# Minibinder substitutions against a CRISPR-associated protein from Thermonema

The binder covers a mixed surface on its target, a CRISPR-associated protein from Thermonema. A target helix presents aromatic side chains, a short loop before it exposes backbone, and neighbouring strands offer hydrophobic and positively charged groups. The 64-residue minibinder meets this surface mainly with its second and third helices.

Target sequence: MSGQVYKKCLINLSNHPFEGWGEAQKQAAIREFGAVEDLPFPEIPPQWGIEEVNRLAEEMTQQIVERQPLALHLAGEFTFCYQLVKRLEAAGIRCVVATSRRMVQQLADNRKEVRFEFVRFRDYYSLK

Starting binder: VIDYNLYDYGYDEEEAKRLVREARRFVAQYRGELTDAQLVAMLQSVMESYYPGLDAEVFRQFLQ

Backbone model:
Amino acid sequence: MSGQVYKKCLINLSNHPFEGWGEAQKQAAIREFGAVEDLPFPEIPPQWGIEEVNRLAEEMTQQIVERQPLALHLAGEFTFCYQLVKRLEAAGIRCVVATSRRMVQQLADNRKEVRFEFVRFRDYYSLK
Amino acid sequence: VIDYNLYDYGYDEEEAKRLVREARRFVAQYRGELTDAQLVAMLQSVMESYYPGLDAEVFRQFLQ
Repeated sequence: MSGQVYKKCLINLSNHPFEGWGEAQKQAAIREFGAVEDLPFPEIPPQWGIEEVNRLAEEMTQQIVERQPLALHLAGEFTFCYQLVKRLEAAGIRCVVATSRRMVQQLADNRKEVRFEFVRFRDYYSLK
Repeated sequence: VIDYNLYDYGYDEEEAKRLVREARRFVAQYRGELTDAQLVAMLQSVMESYYPGLDAEVFRQFLQ
């Protein structure tokens, strides 16, 4: 048994490394979770069936549970994300996604500029 | 159908097409295990990292 005081950490399981996040998102993650640790999203080949996806999700779940993070930020392929969320929430680990507001600004020559403004980390889904 | 809507919001067309395919594969795989409401909630959660702020009605179209 580790007897450690909590390791504050958000695991970022996505292909968007923490270094590249917007400043508001970085600050919010530090404020809520203390630190961010990148974990690259694995390749999910399109020819894989359920058994391969589930095996990888099970292996990844074991790695994440061992690290005892406060939460997992998750973005990637749908079937793997579902399988991972199901397993991690059963193990008591939050899965979150960063949300943003779409901002449209009309420019002078009929151009539009679209920007995204970070809002918060939202919990994935509820099985209820 | 949804890839046309995403393109109208200034999203990358090739990424939108890929995400539509993945979303439809997800629905086909887990319909019956998950309710329609659970499917929509999961679709919305994953898609938020790519195309934020889409209404849940957009994702109900994948159930058809």

Every structure and binding effect here is computed, and none is measured. Each round makes substitutions in the running best, which at first is the starting binder.

## Round 1: Q38F + E48Q

Bottom line on Q38F + E48Q: much poorer predicted binding. On binder helix 3, Glu48 lies against target Val97 and Thr99, hydrogen-bonds to the Ser100 backbone and forms a salt bridge with Arg122. Binder Gln38 only grazes target Leu127. The variant cannot be placed reliably. Losing the charge that pairs with the arginine is a plausible cause, though Q38F may contribute.

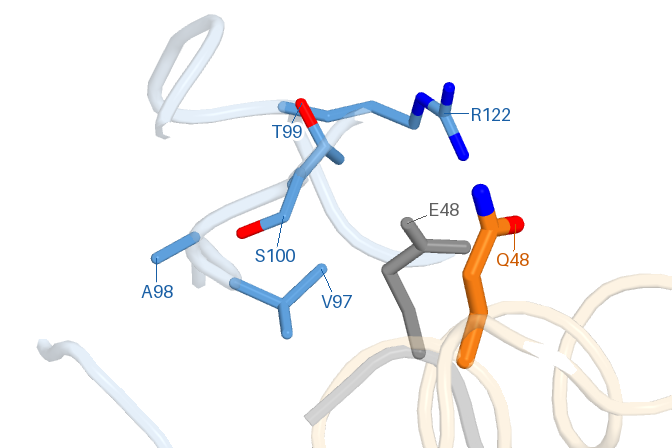
E48Q, overlaid on the earlier pose, with the old side chain gray, the new one orange, and target Val97, Thr99, Ser100 and Arg122 blue. These views use one predicted model apiece and draw its polar contacts as dashes; the discussion ignores those that don't recur across predictions.

## Round 2: L19N + Y50I

Against the target, L19N + Y50I makes for a worse predicted binder. Binder Tyr50 hydrogen-bonds to the backbone of target Gly76, whereas isoleucine, shorter and without a hydroxyl, merely brushes it. Binder Glu48 also loses its bond to target Ser100, while binder Ala41 gains contact with target Tyr125. Binder position 19 skims target Phe78 either way, so Y50I is the likelier culprit.

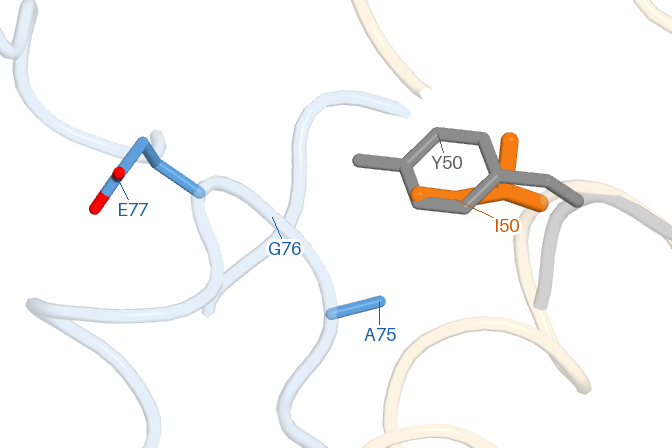
Y50I beside target Ala75, Gly76 and Glu77.

## Round 3: Y30W + M42F

In a word, the prediction for Y30W + M42F is worse. Binder Trp30 keeps target Tyr82 and reaches Ile50, but gives up tyrosine's contact with Thr79 and hydrogen bond to Gln83. Binder Phe42 retains methionine's partners except target Tyr125. Binder Glu33 also loses its links to target Tyr82 and Lys86. The polar losses may outweigh contacts gained elsewhere with target Phe78 and Tyr125.

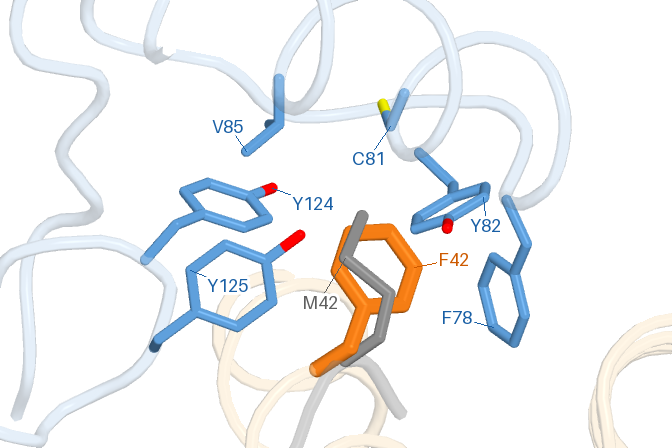
M42F among target Phe78, Cys81, Tyr82, Tyr124 and Tyr125.

## Round 4: A23F + A41I

Versus the running best, A23F + A41I is predicted to bind far worse. Binder Ala23, on helix 2, sits against target Phe78, while binder Ala41, on helix 3, has no lasting contact. No dependable complex emerges. Both substitutions add bulk, and either might hold its helix away from the target.

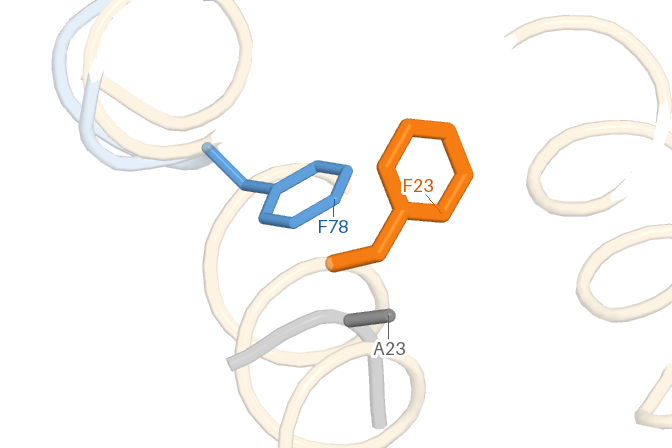
A23F, overlaid on the earlier pose, next to target Phe78.

## Round 5: Y11W + V46H

Bottom line on Y11W + V46H: a large drop in modelled binding. Binder Val46 nestles among target Phe78, Cys81 and Tyr124, and the binder's loop residue Tyr11 rests on target Phe116. The variant's placement is uncertain. A polar imidazole probably suits valine's hydrophobic site poorly, but its effect cannot be separated from the tryptophan's.

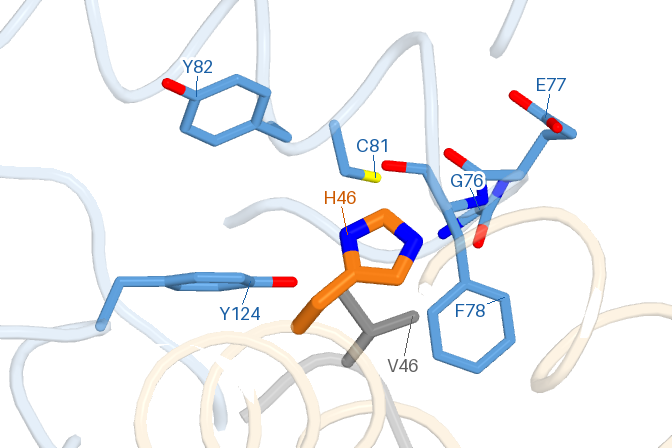
V46H, overlaid on the earlier pose, among target Phe78, Cys81, Tyr82 and Tyr124.

## Round 6: G10E + A37E

Against the target, G10E + A37E makes for a better predicted binder. Neither binder position, 10 in a loop or 37 on helix 3, holds a steady target contact before or after, so contacts do not explain the gain. Longer-range attraction to the target's basic residues is one possibility. Both glutamates carry forward in the new running best.

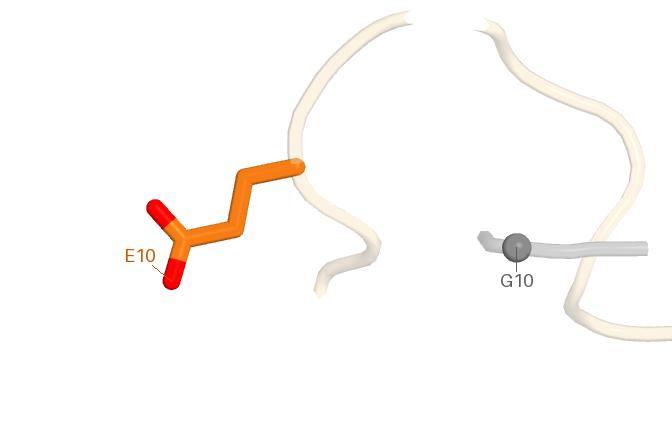
G10E, with the old binder overlaid on the new pose and no target residue near enough to draw.

## Round 7: Y30W + E48F + S49Y

Summed up briefly, the prediction for Y30W + E48F + S49Y is far worse. The binder loses the tyrosine that hydrogen-bonds to target Gln83 and the carboxylate that pairs with target Arg122. A large ring also replaces binder Ser49, which lightly touches target Ala75 and Gly76. With no trustworthy structure, lost polar contacts and crowding both remain candidates.

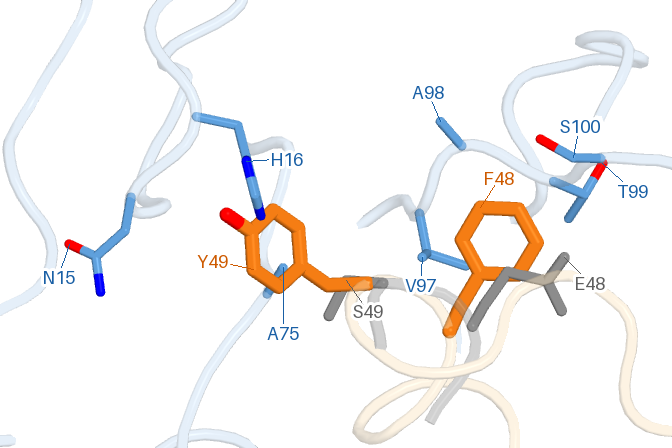
E48F + S49Y, overlaid on the earlier pose, near target Ala75, Val97, Thr99 and Ser100.

## Round 8: A23S + Y30L + Q38Y

Versus the running best, A23S + Y30L + Q38Y is expected to bind much worse. Binder Ser23 brings a hydroxyl where alanine meets target Phe78, and binder Leu30 has no side-chain group to bond with target Gln83. Binder Tyr38 replaces a glutamine at the edge of target Tyr125. The variant finds no convincing placement, so the blame stays unassigned.

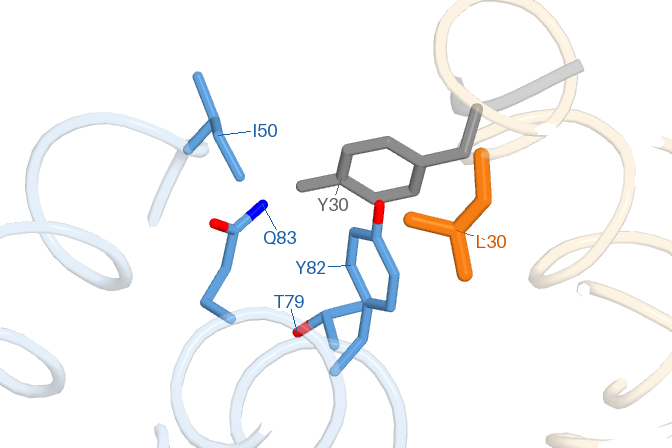
Y30L with target Ile50, Thr79, Tyr82 and Gln83.

## Round 9: M47F

Bottom line on M47F: poorer computed binding. Methionine and phenylalanine at this position on binder helix 3 both lie against target Phe78, so the contacts alone give no explanation. Flexible methionine may fit around the target's ring more closely than another rigid ring can.

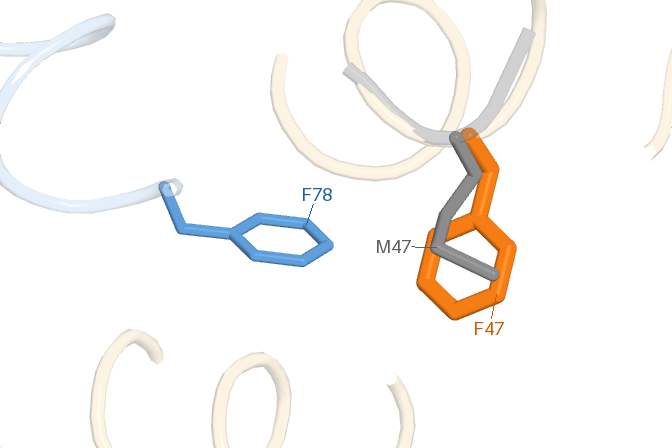
M47F beside target Phe78.

## Round 10: P52A

Against the target, P52A makes for a far worse predicted binder. Binder Pro52, in the loop after helix 3, rests against target Ser100 and Phe116. This substitution alone leaves the complex without a reliable arrangement. Proline probably supplies both a nonpolar surface and a restrained backbone that shapes the loop.

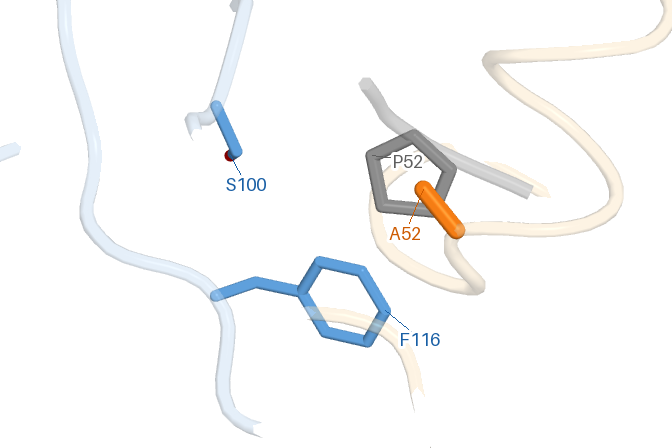
P52A, overlaid on the earlier pose, with target Ser100 and Phe116.

## Round 11: Q29L + V46I + E57A

In a word, the prediction for Q29L + V46I + E57A is better. Binder Ile46 keeps valine's contacts with target Phe78 and Cys81 while adding a carbon. Binder position 29 trades target Ile50 for a light touch on Thr79, and binder position 57, on helix 4, has no steady contact.

Target Phe78 gains binder Leu19 and Tyr50 as partners but loses Ala23, and binder Tyr30 leaves target Thr79. A snugger hydrophobic fit may explain the gain, though no substitution is isolated. All three join the running best.

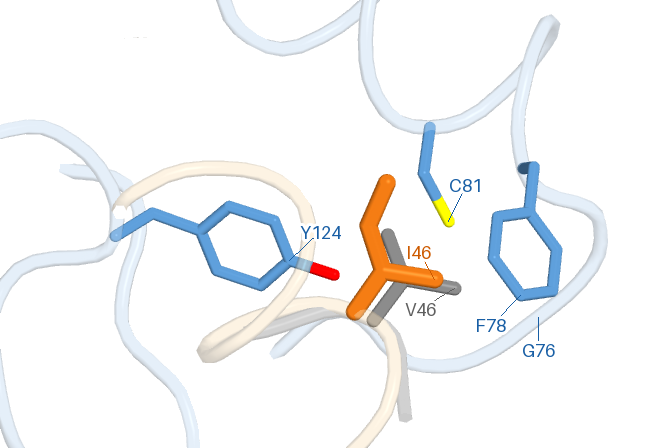
V46I among target Gly76, Phe78, Cys81 and Tyr124.

## Round 12: Y30D + M47R

Versus the running best, Y30D + M47R is modelled to bind far worse. Binder Asp30 hydrogen-bonds to target Tyr82 and Gln83 and forms a salt bridge with Lys86. However, the binder shifts, and its positions 19, 22 and 47 come away from target Phe78, although Ala23 returns to it. The new polar contacts apparently cannot repay the disturbed packing around that ring.

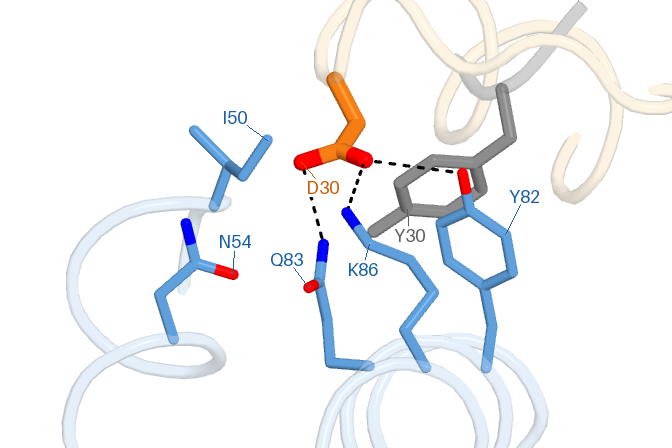
Y30D, with the old binder overlaid on the new pose, near target Ile50, Tyr82, Gln83 and Lys86.

## Round 13: F26W + E33F

Bottom line on F26W + E33F: much weaker predicted binding. Binder Phe26 spans target Phe78 and Tyr82, while the binder's loop residue Glu33 hydrogen-bonds to target Tyr82 and pairs with Lys86. No credible bound structure results. Phenylalanine cannot make glutamate's polar contacts, and tryptophan may be too large for its site. Either could be responsible.

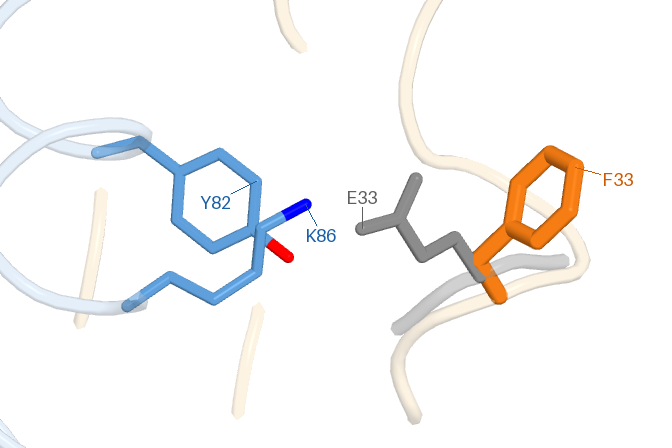
E33F, overlaid on the earlier pose, with target Tyr82 and Lys86.

## Round 14: L19F + M47F + S49A

Against the target, L19F + M47F + S49A makes for a much worse computed binder. Binder positions 19 and 47 still meet target Phe78, and binder position 49 stays marginal, now skimming target Ala75 and Val97. Such similar contacts do not explain the drop. M47F is unfavorable alone in round 9, and a further ring at position 19 might crowd the site.

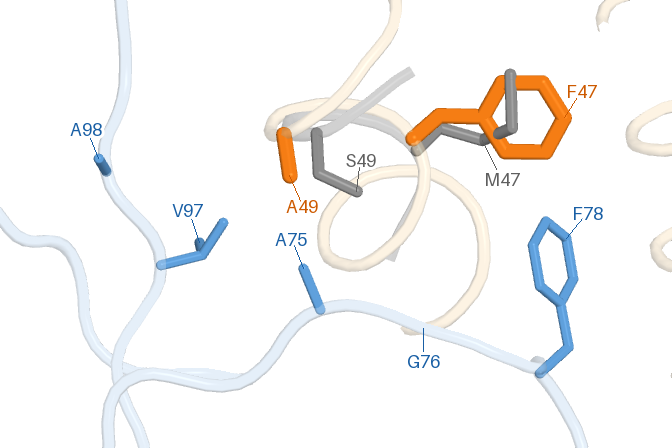
S49A + M47F with target Ala75, Gly76, Phe78 and Val97.

## Round 15: E33A + P52L

Summed up briefly, the prediction for E33A + P52L is much worse. Binder Ala33 lets go of target Tyr82 and Lys86, and binder Leu52 loses target Phe116. The binder moves, forming salt bridges from its Asp8 and Arg25 to target Arg102 and Glu77, respectively, which do not appear to compensate. The result fits round 10, though E33A may share the blame.

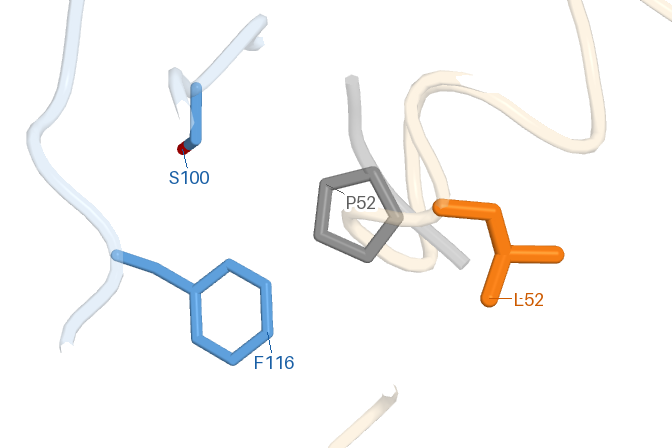
P52L near target Ser100 and Phe116.

## Round 16: A41G

Versus the running best, A41G is predicted to bind better. Binder position 41 only swaps a faint contact with target Tyr124 for one with Tyr125. Elsewhere, binder Ser45 gains a hydrogen bond to the target's Tyr125 backbone, and binder Tyr30 and Pro52 regain target Thr79 and Ser100, respectively. Removing the methyl group may let helix 3 settle more closely. Gly41 carries forward.

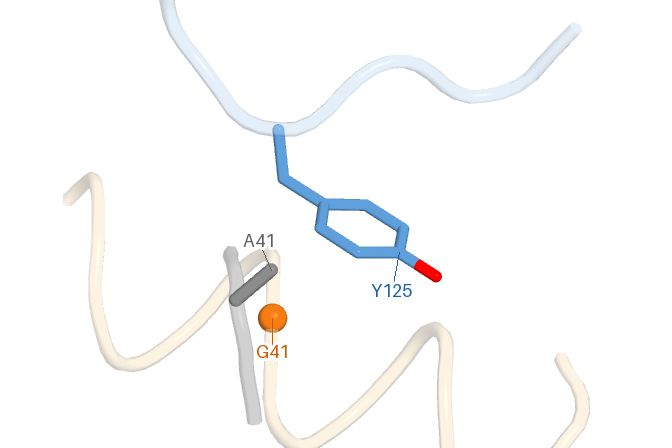
A41G beside target Tyr125.

## Round 17: E10R + Y30P + E37N

Bottom line on E10R + Y30P + E37N: far poorer expected binding. In the running best, Glu10 now forms a salt bridge with target Lys112, which arginine would likely repel. Binder Tyr30 engages target Ile50, Thr79, Tyr82 and Gln83, and proline both removes that side chain and risks distorting helix 2. Binder Glu37 only grazes target Tyr125. The variant has no reliable placement to distinguish these effects.

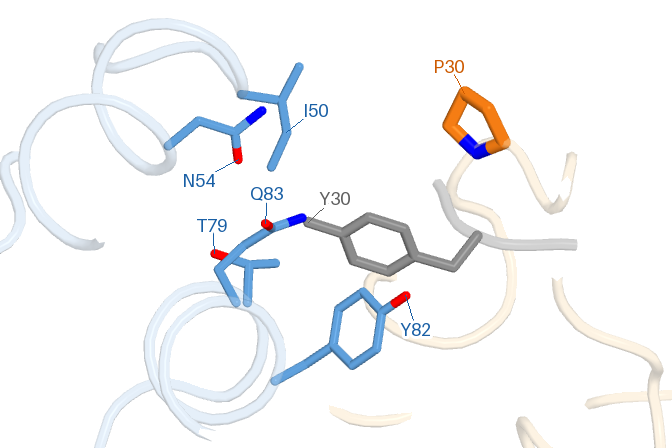
Y30P, overlaid on the earlier pose, with target Ile50, Thr79, Tyr82 and Gln83.

## Round 18: M47F

Against the target, M47F again makes for a worse predicted binder. Either side chain contacts target Phe78, as in round 9. The same result in a changed background suggests that the preference for methionine reflects local shape.

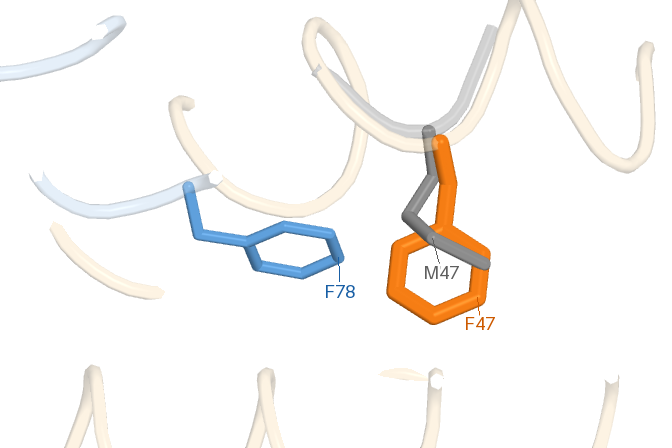
M47F next to target Phe78.

## The best design

The running best from round 16 is the best overall. It carries G10E + Q29L + A37E + A41G + V46I + E57A and is predicted to bind far better than the start, with a confidently modelled interface.

Final binder: VIDYNLYDYEYDEEEAKRLVREARRFVALYRGELTDEQLVGMLQSIMESYYPGLDAAVFRQFLQ

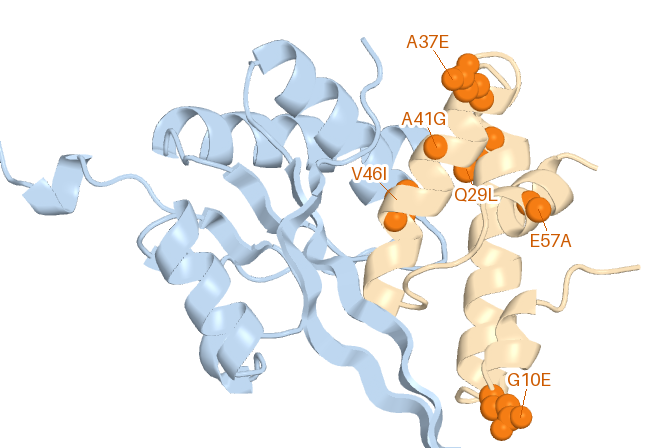
The whole final complex, with the target pale blue, the binder pale orange and the side chains that differ from the start as orange spheres.

## What this target wants from a binder

The predictions favor a close hydrophobic fit around target Phe78, supplied by binder Leu19, Phe26, Leu43, Ile46, Met47 and Tyr50. Methionine is preferred to phenylalanine at binder position 47, and variants that bring extra rings or polar groups to positions 19, 23, 46 or 47 all fare worse.

Around that core, they favor matched polar groups: binder Tyr30 with target Gln83, binder Glu33 with target Tyr82 and Lys86, binder Glu48 with target Arg122, and binder Glu10 with target Lys112. Binder Ser45 and Tyr50 add hydrogen bonds to the target's backbone. Support for these comes from modelled contacts and combined substitutions, so their individual weights are unknown.

Single substitutions favor proline over alanine at binder position 52, against target Phe116, and glycine over alanine at binder position 41. Overall, the predictions argue against crowding the core, removing the paired glutamates or the loop proline, and trading hydrophobic packing for new salt bridges.